The target was an RNase H-like HicB family nuclease from Dyadobacter.

Target sequence: MSHIEMNILGEAGNDLLDRLKLLPHEVVGTLRIFSGQQGEYWVGIIPSLNVSGYGENEVDAFEALKENLDTFFEDLFQLSEAERGIAMANIGWKTEKTFPKKFSNSYVDEQKVLKNFDHPEQVKKSILQTA

Starting minibinder sequence: SRRFGYEGFFLMHLDRLRFLRRFGGSKKSFLNTLRFIMLLMEDHPEISRILERLYEAVENDEASDEEIERYIDELEEVFIRSQ

Here is the predicted structure of the unmutated complex.
Amino acid sequence: MSHIEMNILGEAGNDLLDRLKLLPHEVVGTLRIFSGQQGEYWVGIIPSLNVSGYGENEVDAFEALKENLDTFFEDLFQLSEAERGIAMANIGWKTEKTFPKKFSNSYVDEQKVLKNFDHPEQVKKSILQTA
Amino acid sequence: SRRFGYEGFFLMHLDRLRFLRRFGGSKKSFLNTLRFIMLLMEDHPEISRILERLYEAVENDEASDEEIERYIDELEEVFIRSQ
């Protein structure tokens, strides 16, 4: 796994699930990002994977988040396919029971995440698409 | 005073450290996660001291898997005690 394209979109959908399909040559899916000011720094977090980034501003935080997410996938793909499944299940991901069956999903409890920010009302909700 | 955010983020990233240990995560991933936790807990002296010891031990390749696991358990215990 040498590189994963990541695009951050600025709108929330109606779907409360994060979704990932882990293929031998790509990662396809959508991940929710919660971001906002936390003390003197800006924080972005993907709660379904417990991956975060921080910086002096939103741009720096998102760049750090993307780098850390890329490293997360690099680590994950050092595992066998079977072990990757076990690792994702360990952090609460479940295989889709219906079509398409190759996706896994994770429920994101927005209110629980928002409570962790200094200013929950100012938290930005974004979607990160991988391709 | 008690602050929103860092309590939940602390536990969330402590779970991230356990994940990395169980599934063979890179030293880079482990240290990056530790830096984030250290930033969140900079105002908690006891936790900060444990984090600094763990960071140094991992950075210098001086900690066994068992020692790292003990550090993580200690961090959680101290945090829960301070609630």
């Amino acid at each position: 796994m040498s590189h994963i394209e990541m695009n951050i979109l600025g709108e929330a959908g109606n779907d409360l699930l994060d979704r990932l399909k882990l293929l031998p040559h790509e990662v396809v899916g959508t991940l929710r990002i919660f971001s906002g000011q936390q003390g003197e720094y800006w924080v972005g977090i993907i709660p379904s994977l417990n991956v975060s980034g921080y910086g002096e501003n939103e741009v720096d935080a998102f760049e750090a988040l993307k780098e850390n997410l890329d490293t997360f996938f690099e680590d994950l793909f050092q595992l066998s396919e079977a072990e990757r499944g076990i690792a994702m299940a360990n952090i609460g991901w479940k295989t889709e029971k219906t079509f398409p069956k190759k996706f896994s999903n994770s429920y994101v409890d927005e209110q629980k995440v928002l409570k962790n920010f200094d200013h929950p009302e100012q938290v930005k909700k974004s979607i990160l698409q991988t391709a | 005073s008690r602050r929103f955010g860092y309590e939940g983020f602390f536990l969330m990233h402590l779970d991230r450290l356990r994940f990395l240990r169980r599934f063979g995560g890179s030293k880079k991933s482990f240290l990056n996660t530790l830096r984030f936790i250290m930033l969140l807990m900079e105002d908690h002296p006891e936790i900060s001291r444990i984090l600094e010891r763990l960071y140094e031990a991992v950075e210098n390749d001086e900690a066994s898997d068992e020692e790292i696991e003990r550090y993580i358990d200690e961090l959680e215990e101290v945090f829960i005690r301070s609630q």

Every structure here was computed, and every verdict on binding is a prediction drawn from a modelled interface, not a measurement.

The first step made the edit Arg16→Gln in the binder's first helix, where arginine lay against the target's Asn50 and Phe72. The variant ranked higher and became the running best. Gln16 left Phe72, stayed against Asn50 and hydrogen-bonded to the backbone of target Leu49. A shorter, neutral amide probably suited this partly nonpolar site better than a long, charged side chain.

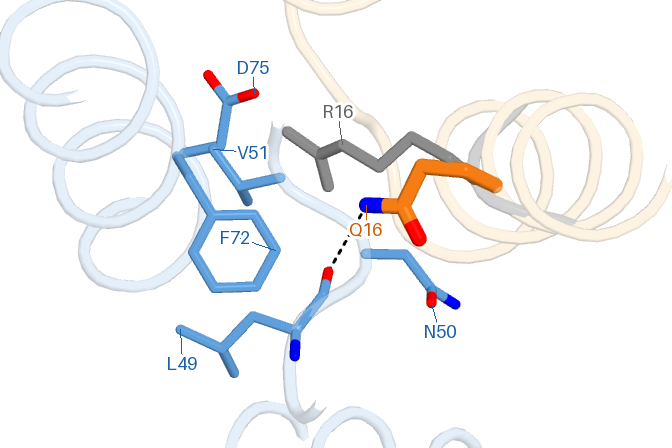
Arg16→Gln near target Leu49, Asn50 and Phe72, with the old side chain gray, the new one orange and target residues blue. These views use one predicted model apiece and draw its polar contacts as dashes; the description keeps to bonds found in a majority of the models.

Step two combined Phe9→Leu in the first helix with Asn32→Gln in the second. Phe9 touched target Ile45, Asn116 and Phe117, while Asn32 hydrogen-bonded to target Asn68. By the model, this design was less likely to bind. Gln32 added a hydrogen bond to target Thr71, but Leu9 no longer reached Phe117. The lost aromatic contact may have mattered, though neither edit was tested alone.

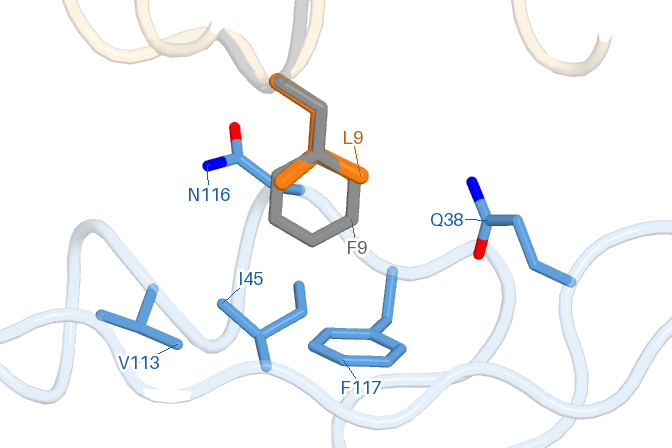
Phe9→Leu beside target Ile45, Asn116 and Phe117.

Next came Phe19→Trp, at a first-helix position nestled against target Phe72, Ala87 and Ile91. The ranking hardly moved, and phenylalanine stayed. Tryptophan kept those partners, added target Leu76 and Asn90, and hydrogen-bonded to the Ala87 backbone. Meanwhile, binder Gln16 lost its backbone hydrogen bond, perhaps cancelling the gain.

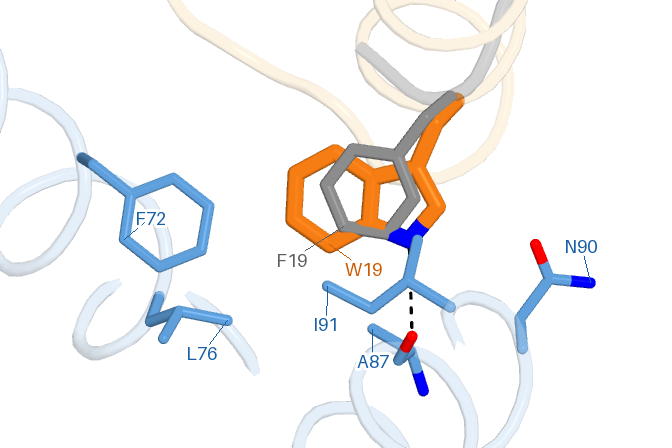
Phe19→Trp among target Phe72, Leu76, Ala87, Asn90 and Ile91.

The fourth step paired His13→Val with Phe36→Ile. His13, in the first helix, hydrogen-bonded to target Ser52; Phe36, in the second, covered target Val43, Ser52 and Tyr54. The result ranked far lower, and the model could not place it reliably. Removing a hydrogen-bonding group and a broad ring together plausibly undermined the hold on the target's strands.

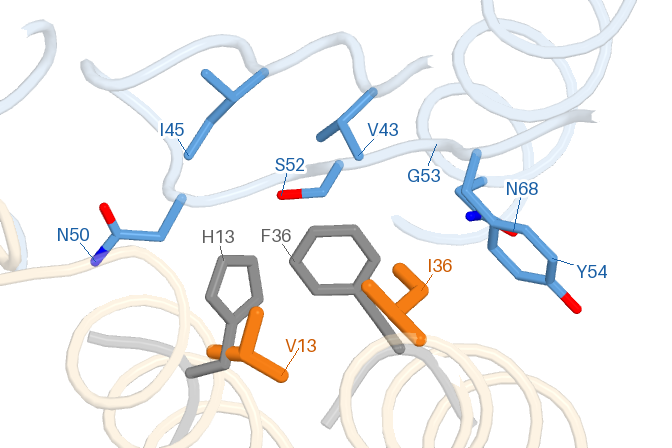
His13→Val and Phe36→Ile near target Val43, Ser52 and Tyr54.

Ser26→Tyr altered the loop between those helices, where serine hydrogen-bonded to target Asp75 through both backbone and side chain. Binding became less likely, by the model. Tyrosine rested against Asp75 and hydrogen-bonded to target Gln78, but both original bonds were gone. A small residue was apparently better at holding the loop close to the carboxylate.

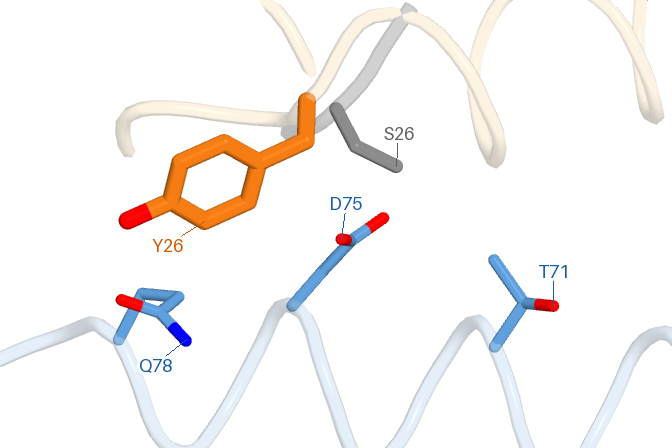
Ser26→Tyr near target Thr71, Asp75 and Gln78.

Step six made Phe19→Arg and Phe23→Leu. These first-helix rings together covered target Phe72, Ile86, Ala87, Asn90 and Ile91. The design fell far below the running best and had no dependable docked position. Putting a charge into a largely hydrophobic patch while shrinking the neighbouring side chain was probably costly, though the two effects could not be separated.

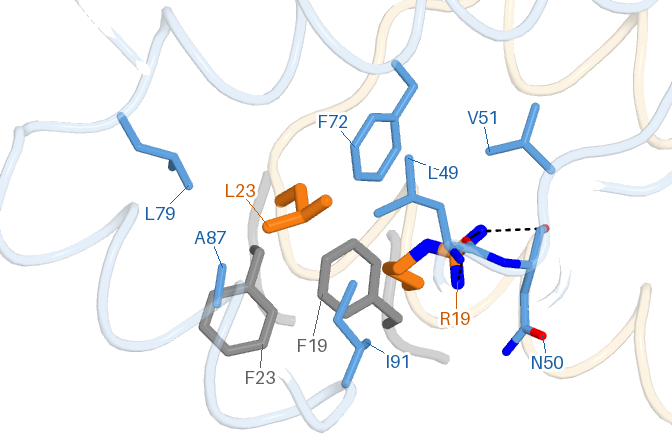
Phe19→Arg and Phe23→Leu near target Phe72, Leu79, Ala87 and Ile91.

Phe19→Leu, Leu20→Ile and Lys28→Glu followed. Phe19 sat in its hydrophobic patch, neighbouring Leu20 grazed target Asp75, and Lys28 in the second helix leaned on target Thr71. The model judged this variant much less likely to bind. The binder shifted: Leu19 kept only target Ile91, Ile20 had no lasting contact, and Glu28 just brushed Thr71. Binder Phe23 slid from target Ile86 and Asn90 toward Asp75 and Leu79. Leucine may have underfilled the patch, but any of the edits could have contributed.

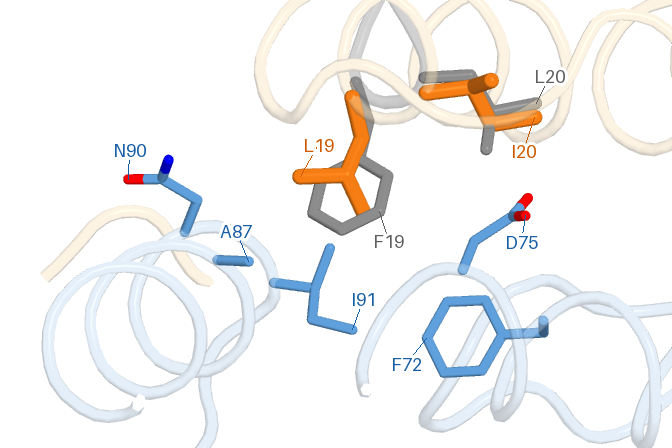
Phe19→Leu and Leu20→Ile near target Phe72, Asp75, Ala87 and Ile91.

The eighth step tried Phe9→Leu with Leu39→Met. Phe9 still touched target Ile45, Asn116 and Phe117, and Leu39 in the second helix lay against target Tyr41 and Tyr54. This pair ranked higher, and both edits entered the running best. Leu9 again gave up Phe117, but Met39 added target Val43, and binder Phe36 gained target Gly53. Flexible methionine may have fitted the strand surface more closely. Evidently, a good design could do without the Phe117 contact.

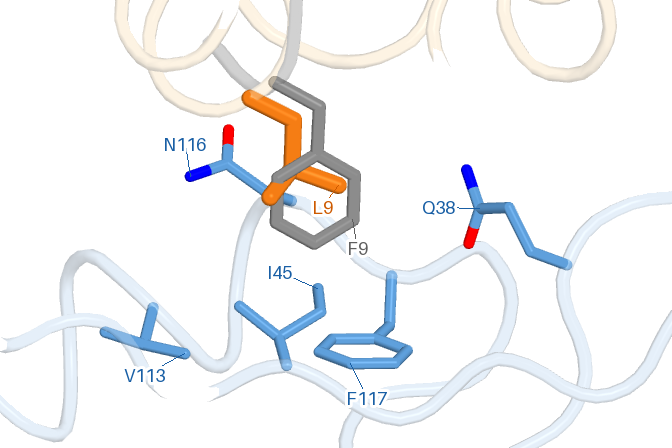
Phe9→Leu with target Gln38, Ile45, Asn116 and Phe117.

Step nine made Leu9→Phe, His13→Phe and Phe36→Ile. Leu9 touched target Ile45 and Asn116, His13 hydrogen-bonded to target Ser52, and Phe36 spanned target Val43, Ile45, Ser52, Gly53 and Tyr54. The ranking dropped. Phe9 regained Phe117, but Phe13 could not hydrogen-bond, Ile36 kept only Ser52 and Tyr54, and binder Gln16 lost its bond to target Leu49. As in step four, a looser grip on the strands was a likely cause.

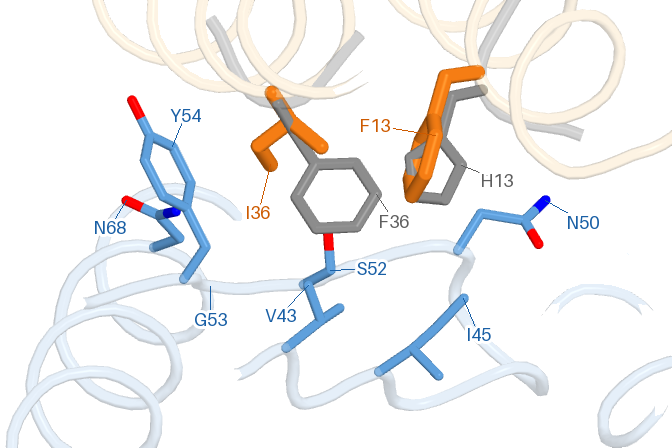
His13→Phe and Phe36→Ile beside target Val43, Ile45, Ser52 and Tyr54.

Glu7→Trp was then combined with Phe36→Lys. Glu7, in the first helix, only skimmed target Asn116, whereas Phe36 lay across the strands. The variant was far less likely to bind, by the model, which found no convincing arrangement for the complex. A charged side chain in place of the ring was the more obvious suspect, although the bulky tryptophan could not be excluded.

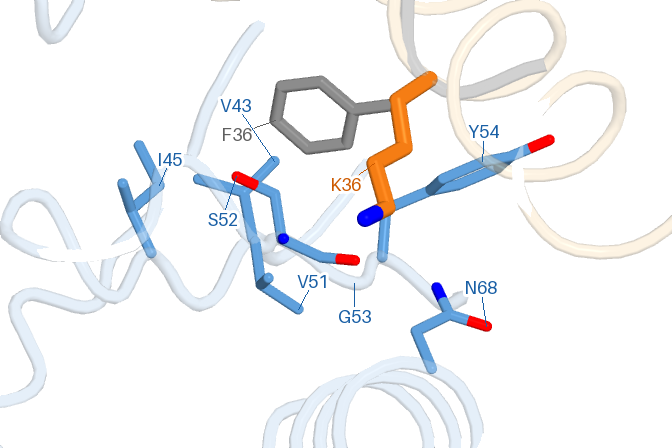
Phe36→Lys near target Val43, Ser52 and Tyr54, with the variant laid onto the earlier design's pose.

The eleventh step introduced Met39→Gln and Leu40→Gln in the second helix. Met39 contacted target Tyr41, Val43 and Tyr54, while Leu40 lightly touched target Gln38. The design ranked much lower. Gln39 hydrogen-bonded to Tyr41 and kept Tyr54 but lost Val43, and Gln40 made only glancing contacts. Binder Gln16 and Asn32 also lost interactions. Two polar amides were probably poor substitutes for hydrophobic side chains here.

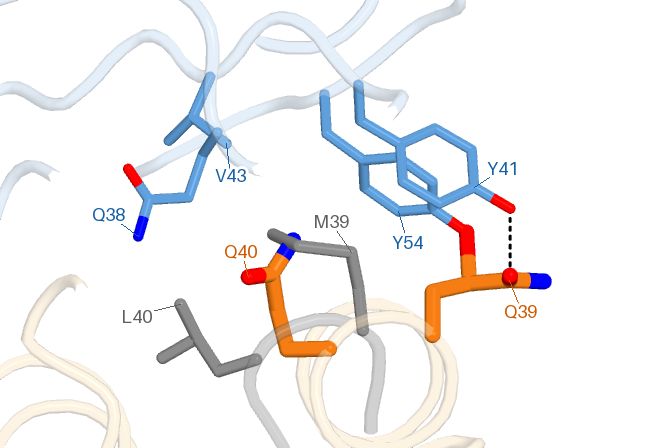
Met39→Gln and Leu40→Gln near target Gln38, Tyr41, Val43 and Tyr54.

Glu7→Asp shortened the binder side chain that skimmed target Asn116. The ranking was essentially unchanged, and the edit was not kept. Aspartate made no persistent target contact, suggesting that the glutamate's light touch had contributed little.

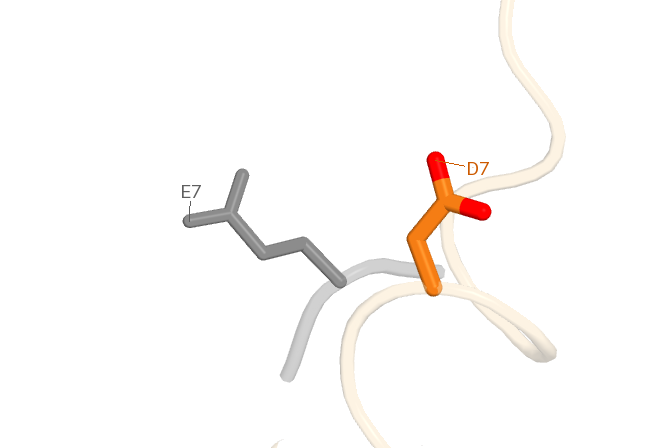
Glu7→Asp, with no target residue close enough to be drawn.

Leu40→Gly removed a binder side chain that only grazed target Gln38. By the model, binding became far less likely. Gly40 had no steady partner, and binder Leu9 lost target Ile45, but these small changes did not explain so large a fall. Leucine may have supported the binder's own packing, which would also fit step eleven, and glycine tends to destabilize helices.

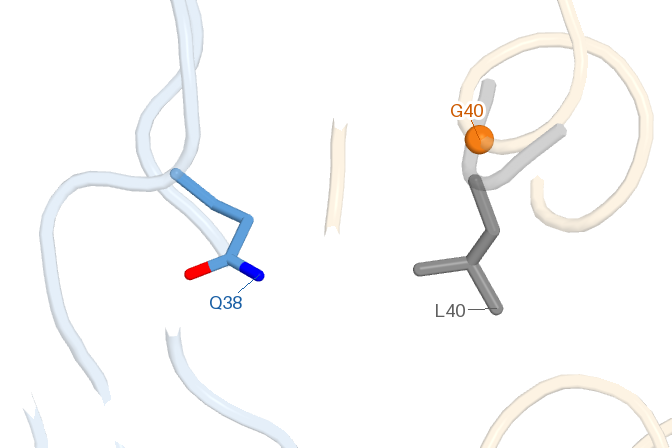
Leu40→Gly near target Gln38.

Step fourteen brought together Tyr6→Asn, Gly25→Ala and Asn32→Gln. Tyr6 in the first helix brushed target Asn116, Gly25 in the loop brushed target Asp75, and Asn32 hydrogen-bonded to target Asn68. The combination ranked higher, and all three edits joined the running best. Asn6 hydrogen-bonded to target Gln38, Ala25 settled against Asp75, and the longer Gln32 bonded to both Asn68 and Thr71. Binder Phe19 also gained target Asn90. Several small gains may have added up, but no edit could be credited alone, and Gln32 had made the same bonds in the lower-ranked design of step two.

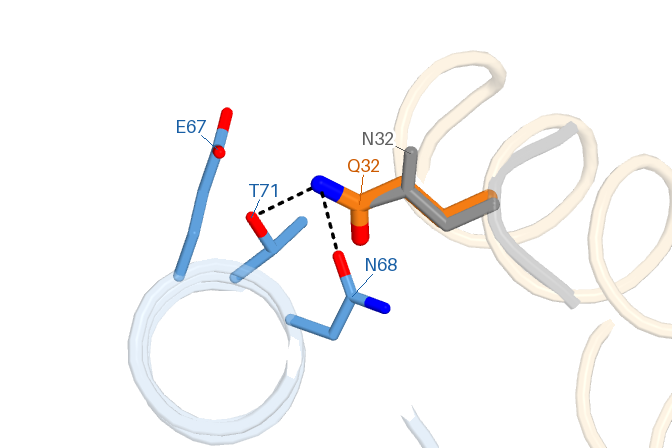
Asn32→Gln beside target Glu67, Asn68 and Thr71.

Arg22→Asn changed a first-helix residue in slight contact with target Asn90. The variant ranked about level with the running best and was set aside. Asn22 had no stable contact. Binder Phe19 and Phe23 both left Asn90, and Phe23 also left target Ile86, but it gained Asp75 and Leu79 while binder Leu20 gained target Phe72. These exchanges seemed to balance.

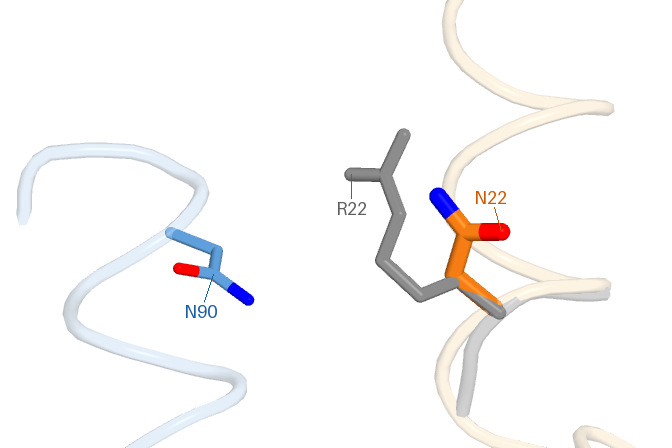
Arg22→Asn near target Asn90.

Step sixteen made Gly8→Arg and Leu9→Tyr in the first helix. Gly8 was only just in touch with target Asn116, and Leu9 lay against target Gln38, Ile45 and Asn116. The design ranked far lower. Arg8 pressed against Asn116, while Tyr9 kept Ile45 and Asn116 but lost Gln38. The contacts alone did not account for the size of the drop; crowding by two larger side chains was one possibility.

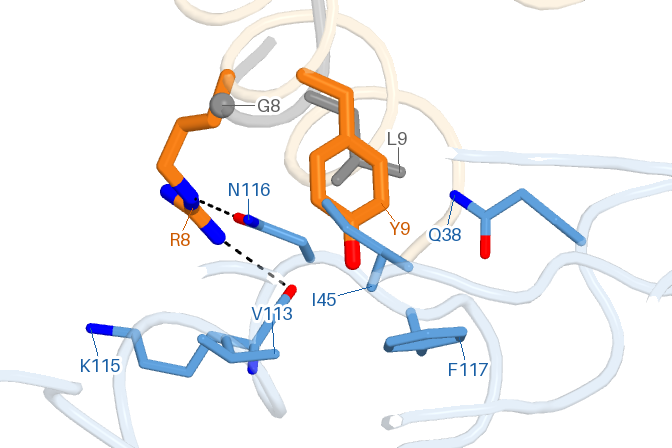
Gly8→Arg and Leu9→Tyr near target Gln38, Ile45, Asn116 and Phe117.

The best design overall came from step fourteen and carried Tyr6→Asn, Phe9→Leu, Arg16→Gln, Gly25→Ala, Asn32→Gln and Leu39→Met. It ranked far above the starting design, and its interface was predicted with confidence.

Final sequence: SRRFGNEGLFLMHLDQLRFLRRFGASKKSFLQTLRFIMMLMEDHPEISRILERLYEAVENDEASDEEIERYIDELEEVFIRSQ

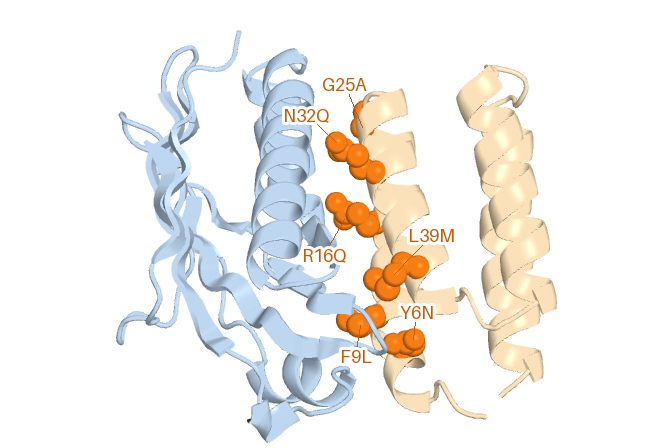
The final complex, with the target pale blue, the binder pale orange and side chains that differ from the start shown as orange spheres.

The predictions favored a binder that covered two largely hydrophobic areas of this target. On the helices, binder Phe19 and Phe23 covered target Phe72, Ile86, Ala87 and Ile91, and tryptophan was tolerated at 19. On the strands, binder Phe36 and Met39 covered target Tyr41, Val43 and Tyr54, with Leu9 on target Ile45 and Leu40 apparently giving support.

Around these areas, the model favored uncharged hydrogen-bonding groups: binder Gln16 for the target's Leu49 backbone and Ser26, alongside Ser29, for Asp75. The best design also matched binder His13 to target Ser52, Asn6 to Gln38, and Gln32 to Asn68 and Thr71, though these were never tested singly. Binder Glu42 remained near target Glu40, a possible repulsion left unexplored.

The predictions argued against tyrosine at binder position 26 and glycine at 40. On the weaker evidence of combined edits, they also disfavored charged or smaller side chains at 19 and 36, nonpolar ones at 13, glutamines at 39 and 40, and added bulk at 8 and 9 together.